An aspartate near the C-terminus of the immunity repressor places a negative charge on a helical face otherwise lined with leucine and alanine. This repressor is the target, and the binder is an antibody Fv. Every structure here is a model, and each effect on binding comes from calculation rather than measurement.

The target sequence is: MDDYGKRFGDAVAAELRAQRARKRITFDALAAQTGLAKTTVLNYLNGHRDIPMPAFFDLCRALDVSPRAIFLAAQDAIEDQ

The starting design is: VH: EVQLQQSGPELVKPGASVKMSCKASGYSITKGRMHWVKQKPGQGLEWIGYIRPKKGEIKYNEKFKGKATLTSDKSSSTAYMELSSLTSEDSAVYYCARFAPPEYWGQGTLVTVSA VL: DIVMTQSPATLSVTPGDRVSLSCRASQSVNMRLHWYRQKSHESPRLLIKYANLQDSGIPSRFSGSGSGSDFTLSINSVEPEDVGVYYCQNRYNLPYTFGSGTKLEIK

The predicted pose of the binder on its target:
């Protein structure tokens, strides 16, 4: 059976991780802006822990990316566009 | 390393047909869609269509139906486009592209239609 | 077909300038709007996907904003290598139409 939810969540984390790197925002800065511990941010972006919805929106805001764009990119990534 | 290698330039006469190729290396064309784009000299970009080899799905921009025919060969990981009934309006560079990010584009095939 | 209208047609700038390029769709494309740069004699290069997300290897000076039918590509400090033609593309509905382009020049 296909684990769709896990694949989608991994794709979301991967896109957030990629956008952080491309915008050159440090993990320390991201943690400070979201109010999350640095280790929590690392675990979310590296896919070691599922990202709760409030944290997802806070991360998007801190990265200045649209949550909707992240979801569309993640959806397309797992559906092999 | 993913690469899309297109066939070389073509000089053809009006009324003829031409078939060009786009060979994918570093991945198989059975993964996703291969798109084709036209660019006339000094002008913008026009989307022609795509082929999805795994499912046999082909979609065309209505403007290019009857002009372009998209095919593929899964075993060689190569997509093809044939242009028929050539006129001077078909003189352009033709690109193949994989739109799944990261995006990859071929280097283009120049087609020149000259009497 | 969704018509993509870009403005200005040509933009002449000095290195270091902050610039904005406009793309308007004739109907909503949601966030399925992509931006490309094409340098002379090269294939187009994807810069911004889904209106707002940078593609791999794209400098941080490039950013995108907007949704629905009005979109902006921003370059916060233009460099000489940014010379080229910039296209937006509808990825919402077939056919995947491109805008007519904005030519970016260094004066």
């Amino acid at each position: 059976m296909d684990d769709y939810g896990k694949r989608f969540g991994d794709a979301v984390a991967a896109e957030l991780r990629a956008q952080r790197a491309r915008k050159r925002i440090t993990f320390d800065a991201l943690a400070a802006q979201t109010g999350l511990a640095k280790t929590t941010v690392l675990n979310y972006l590296n896919g070691h822990r599922d990202i709760p919805m409030p944290a997802f929106f806070d991360l998007c805001r801190a990265l200045d990316v649209s949550p909707r764009a992240i979801f569309l990119a993640a959806q397309d990534a797992i559906e092999d566009q | 390393e993913v690469q899309l290698q297109q066939s070389g330039p073509e000089l053809v006469k009006p009324g003829a047909s031409v078939k060009m190729s786009c060979k994918a290396s570093g991945y198989s064309i059975t993964k996703g869609r291969m798109h084709w784009v036209k660019q006339k000299p000094g002008q913008g970009l026009e989307w022609i269509g795509y082929i999805r080899p795994k499912k046999g799905e082909i979609k065309y921009n209505e403007k290019f139906k009857g002009k372009a025919t998209l095919t593929s060969d899964k075993s060689s990981s190569t997509a093809y486009m044939e242009l028929s009934s050539l006129t001077s309006e078909d003189s352009a560079v033709y690109y193949c592209a994989r739109f799944a990010p990261p995006e990859y584009w071929g280097q283009g095939t120049l087609v020149t239609v000259s009497a | 077909d969704i018509v993509m209208t870009q403005s200005p047609a040509t933009l002449s700038v000095t290195p270091g300038d902050r610039v904005s390029l406009s793309c308007r769709a004739s109907q909503s494309v949601n966030m399925r709007l992509h931006w490309y740069r094409q340098k002379s004699h090269e294939s187009p290069r994807l810069l911004i996907k889904y209106a707002n997300l940078q593609d791999s290897g794209i400098p941080s000076r490039f950013s995108g904003s907007g949704s629905g039918s009005d979109f902006t590509l921003s370059i916060n400090s233009v460099e000489p290598e940014d010379v080229g033609v910039y296209y937006c593309q509808n990825r919402y509905n077939l056919p995947y139409t491109f805008g007519s382009g904005t030519k970016l020049e260094i004066k």

Numbering runs sequentially along each chain and follows no antibody scheme. Binder residues are marked heavy or light, and all others belong to the target.

That aspartate, D76, accepts a hydrogen bond from light Y50 and forms a salt bridge with light R32. The ring of light Y50 lies across A69, L72 and A73. Further along CDR-L2, light L53 nestles among E15, Q19, V65, A69 and I70, and the backbone of light Q54 hydrogen-bonds to Q19 and R22. The heavy chain sits near the target's tail, D80 and Q81.

The first step, light M31Y in CDR-L1, gives a poorer predicted binder than the starting design. Tyrosine covers S66, R68 and A69 as methionine does and adds a hydrogen bond to S66, while heavy R52 gains a salt bridge to D80. However, light N52 loses its hold on V65 and the S66 backbone, which may outweigh those gains.

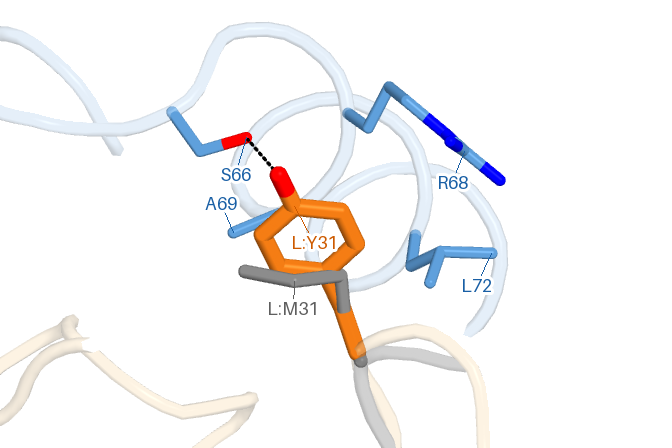
Light M31Y is shown with the old side chain in gray, the new one in orange, and target S66, R68, A69 and L72 in blue. The close-ups each come from a single predicted structure, whose polar contacts are dashed; the text follows the consensus of the predictions, so the two can differ.

Heavy R33L together with light Y50T is predicted to impair binding severely. The variant cannot be placed reliably on the target, so its contacts are unknown. Heavy R33 only grazes D80 beforehand, so losing the broad ring of light Y50 is the likelier cause, though the replacements are not tested separately.

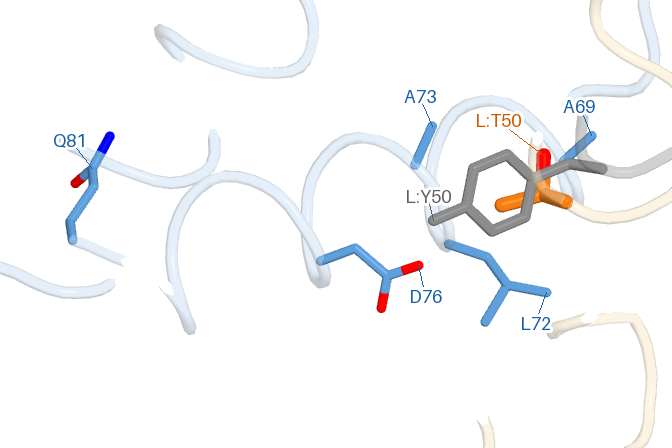
Light Y50T is shown with target A69, L72, A73 and D76.

Light N52D leaves predicted binding about the same. Asparagine rests against V65 and hydrogen-bonds to the S66 backbone, whereas aspartate here only brushes S66 and A69. Heavy P101 meanwhile settles against A73, D76 and A77, perhaps compensating. The replacement is not kept.

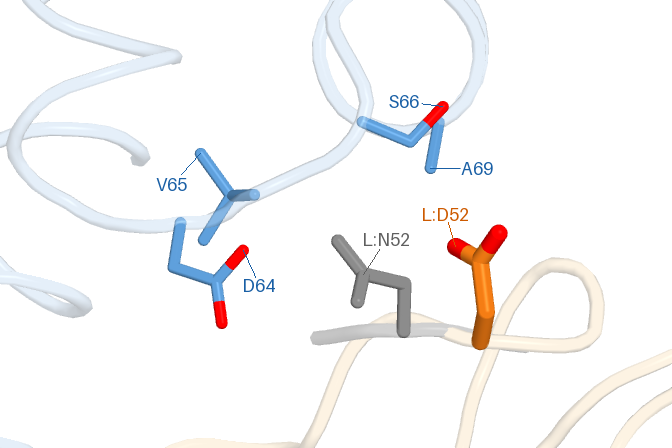
Light N52D appears beside target D64, V65, S66 and A69.

In CDR-H3, heavy A100T performs on a par with the starting design in silico. Alanine has no persistent partner, while threonine touches D80 and hydrogen-bonds to it, and light Q54 loses its packing against R22. A bond to a presumably mobile tail may be worth little more than the bonds to water it replaces.

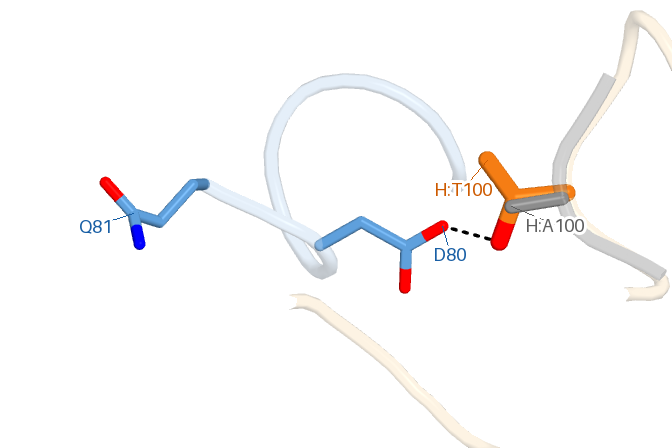
Heavy A100T is drawn with target D80 and Q81.

Pairing heavy G32D with light R91K also makes no appreciable difference to predicted binding. Glycine skims D80 and Q81, and aspartate brings a like charge near D80, a repulsion that solvent may soften. Neither side chain at light 91 engages the target steadily. The starting design remains the best so far.

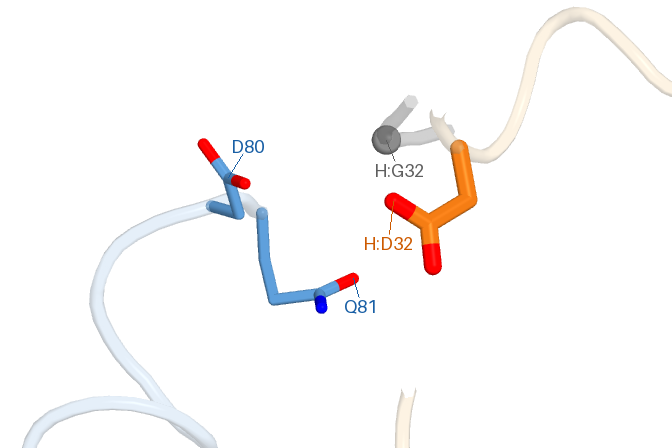
Heavy G32D is shown near target D80 and Q81.

Light N30D, in CDR-L1, is predicted to improve binding. Asparagine offers R68 a hydrogen bond, while aspartate lies against the same arginine and forms a salt bridge. Because the side chains are nearly the same size, complementary charge is the probable source of the gain. The replacement is carried forward.

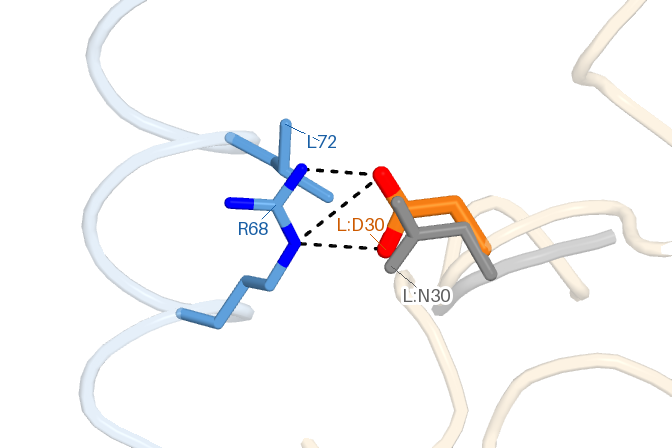
Light N30D appears with target R68 and L72.

The next step combines heavy R52F with light M31Y, and it outperforms the best design so far in silico. In CDR-H2, an arginine that scarcely reaches E79 and D80 becomes a phenylalanine resting on D80, and heavy R33 gains a hydrogen bond to the D80 backbone. Light Y31 again adds its bond to S66, but this time light N52 keeps its backbone bond and gives up only packing against S66. Since the tyrosine alone fares worse in the starting design, the benefit may come from the phenylalanine or the changed surroundings. Both replacements are kept.

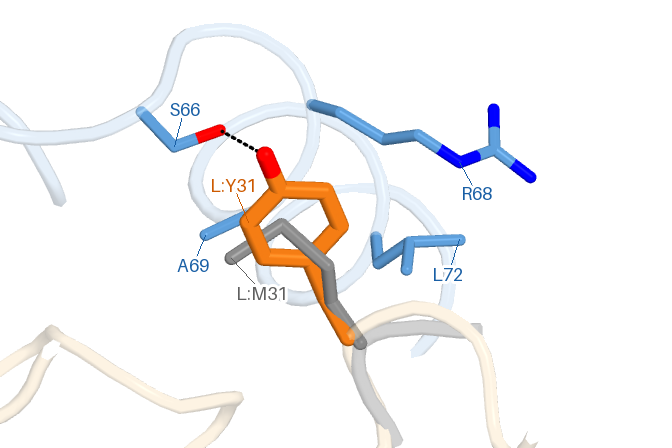
Light M31Y is drawn among target S66, R68, A69 and L72.

Light N52A yields a much poorer predicted binder. The contact with V65 and the hydrogen bond to the S66 backbone both vanish, and alanine finds no lasting substitute. Heavy-chain contacts with the tail also rearrange. A polar group at light 52 appears to help fasten CDR-L2 to this target loop.

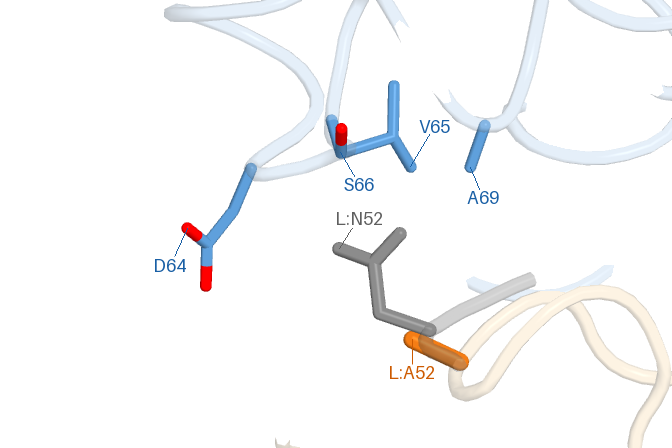
Light N52A is shown beside target D64, V65, S66 and A69.

With light N52D and light Q54L together, the design is a better predicted binder, and both are carried forward. Aspartate now sits against S66 and hydrogen-bonds to its backbone and side chain, while light Y31 gives up its own bond to that serine. Leucine preserves glutamine's packing on R22 and the main-chain bonds to Q19 and R22, which need no side-chain amide. The aspartate alone is neutral in an earlier background, so the credit cannot be assigned with certainty.

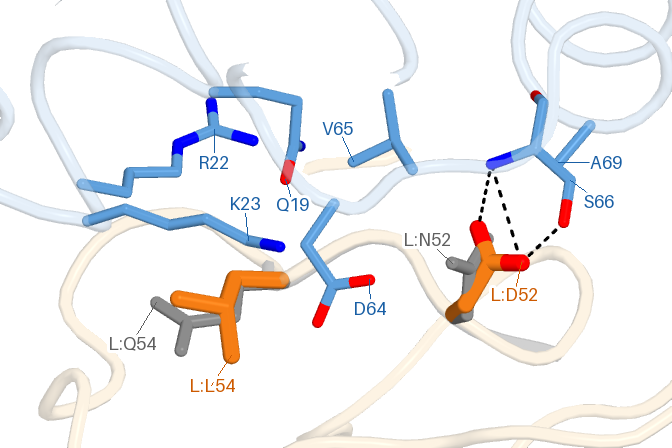
Light N52D and light Q54L appear with target Q19, R22, V65 and S66.

Light R32L combined with light D55G underperforms badly in silico. Leucine retains the contact with L72 but cannot form arginine's salt bridge to D76, and heavy R33 releases the tail. Light 55 stays at the fringe of R22 either way. The missing salt bridge is the most evident explanation, although glycine could also loosen CDR-L2.

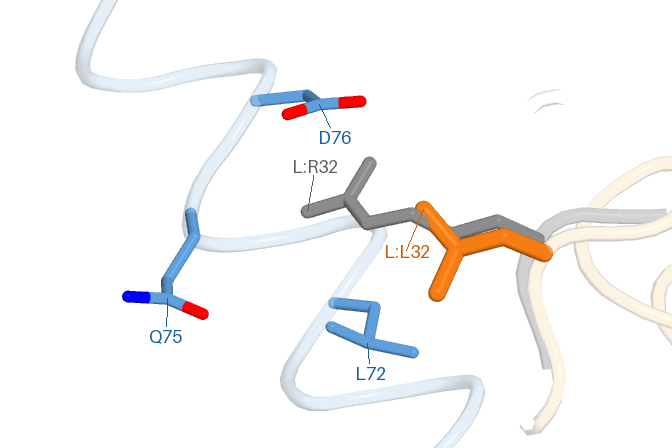
Light R32L is drawn with target L72, Q75 and D76.

Heavy G32K plus light K49H gives a comparable predicted binder and is not retained. Heavy 32 remains marginal to Q81. At framework position light 49, histidine gives up lysine's salt bridge to E15 but also eases its repulsion with R22, and these effects may cancel.

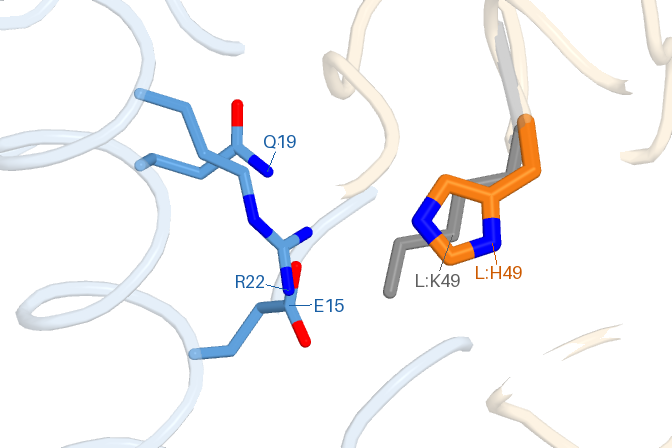
Light K49H is shown with target E15, Q19 and R22.

Introducing light L54R and light S56W is predicted to impair binding greatly. Arginine still lies against R22, but it brings positive charge close to both R22 and K23. The backbone bond to R22 disappears and the binder shifts on the target. Tryptophan, like serine, hardly meets R22, so charge repulsion is the more plausible cause.

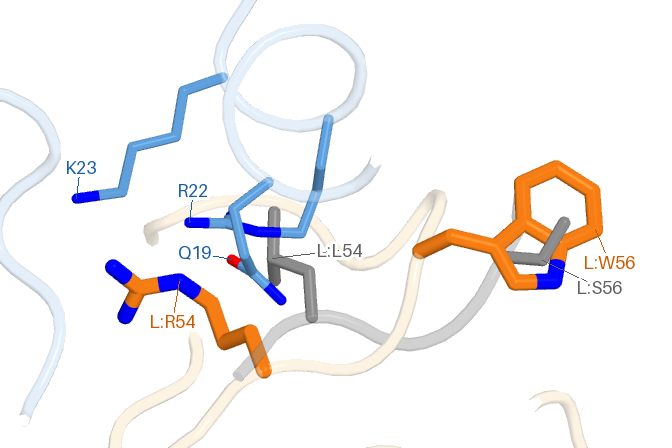
Light L54R and light S56W appear near target Q19, R22 and K23.

The variant carrying light Y31F and light Y50V is a far poorer predicted binder. Phenylalanine touches R68 and L72, leaving S66 and A69. Valine reaches A69 and L72 but loses A73 and all contact with D76, and heavy R33 lets go of the tail. New interactions, including a salt bridge from light D52 to R68, apparently cannot make up for the reduced coverage of the helix.

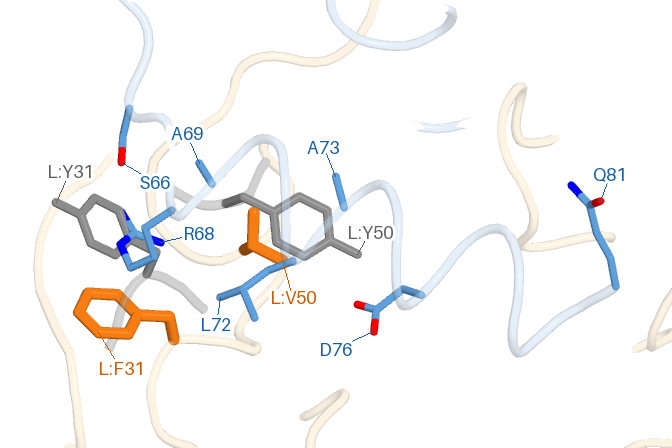
Light Y50V and light Y31F are drawn with target S66, R68, A69, L72, A73 and D76.

Heavy P102E with light D52T underperforms the best design so far in silico. Heavy 102 has no stable target contact before or after. Threonine keeps the bond to the S66 backbone but lacks aspartate's packing and side-chain bond there, although light Y31 regains a bond to S66. The cost may lie in that looser grip, or in removing a proline that stiffens CDR-H3.

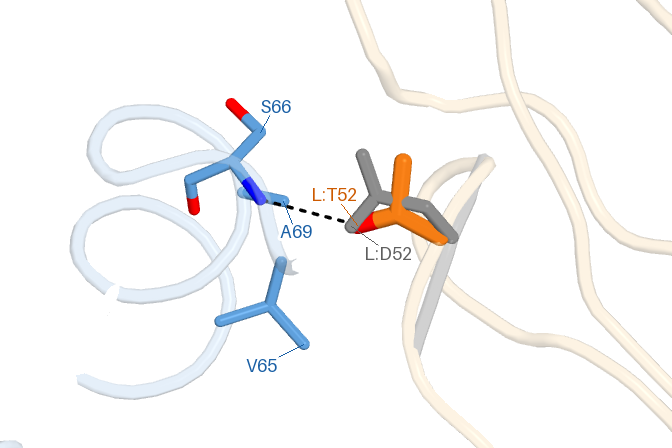
Light D52T is shown beside target V65, S66 and A69.

On its own, light Y50R is predicted to impair binding sharply. No dependable model of the complex emerges, but this step does isolate the position. Although arginine might seem a natural partner for D76, its flexible, charged chain is probably a poor substitute for a flat ring over A69, L72 and A73.

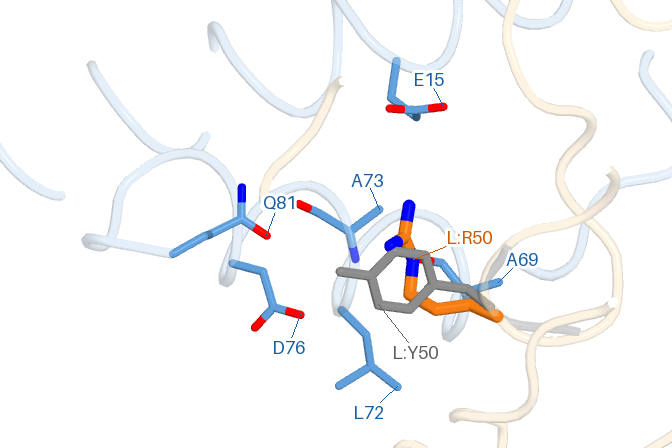
Light Y50R, laid onto the earlier design's pose, appears with target A69, L72, A73 and D76.

Light K49D together with light Y50F makes a poorer predicted binder. Aspartate loses lysine's salt bridge to E15 and finds no other steady partner. Phenylalanine preserves tyrosine's packing but lacks the hydroxyl that bonds to D76, and some heavy-chain contacts with the tail fall away. Either replacement could be responsible. The penalty is milder than in the steps that remove the ring, which suggests that aromatic packing supplies much of this position's value.

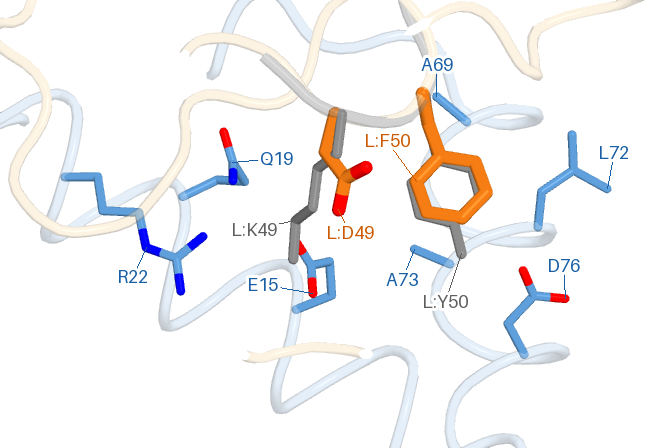
Light Y50F and light K49D are drawn with target E15, R22, A69, L72, A73 and D76.

Light S56T leaves predicted binding essentially unchanged and is not adopted. Threonine hydrogen-bonds to R22, which serine only approaches, but a bond at the rim of the interface probably competes with water.

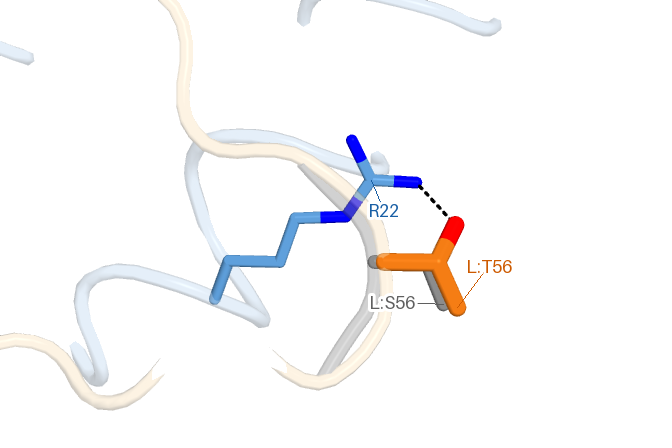
Light S56T is shown next to target R22.

The best design overall carries heavy R52F with light N30D, light M31Y, light N52D and light Q54L. It is a far better predicted binder than the starting design, and its interface is modelled with confidence.

Its sequence is: VH: EVQLQQSGPELVKPGASVKMSCKASGYSITKGRMHWVKQKPGQGLEWIGYIFPKKGEIKYNEKFKGKATLTSDKSSSTAYMELSSLTSEDSAVYYCARFAPPEYWGQGTLVTVSA VL: DIVMTQSPATLSVTPGDRVSLSCRASQSVDYRLHWYRQKSHESPRLLIKYADLLDSGIPSRFSGSGSGSDFTLSINSVEPEDVGVYYCQNRYNLPYTFGSGTKLEIK

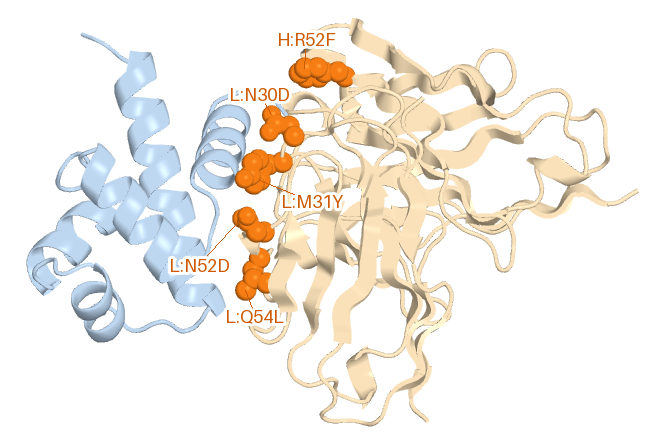
The whole final complex shows the target in pale blue, the binder in pale orange, and the side chains that differ from the start as orange spheres.

The predictions favor a binder whose light chain covers the target from S66 to D76. At the centre they favor tyrosine at light 50, with its ring on the nonpolar helical face and its hydroxyl on D76, and arginine at light 32 to pair with the same aspartate. Light 30 is best served by a negative charge facing R68, and light 52 by a short polar side chain, aspartate or asparagine, that bonds to the S66 backbone.

Around this core, leucine at light 54 suits R22 while leaving the backbone bonds intact, and light L53 fills the space between the target's helices, though no step tests it. Tyrosine at light 31 and phenylalanine at heavy 52, the latter against D80, are supported only as a pair.

The predictions disfavor designs that lose the ring at light 50, strip the polar group from light 52 or the charge from light 32, or put a positive side chain at light 54 beside R22 and K23. Extra hydrogen bonds at the edges, from heavy 100 or light 56, bring no clear computed gain.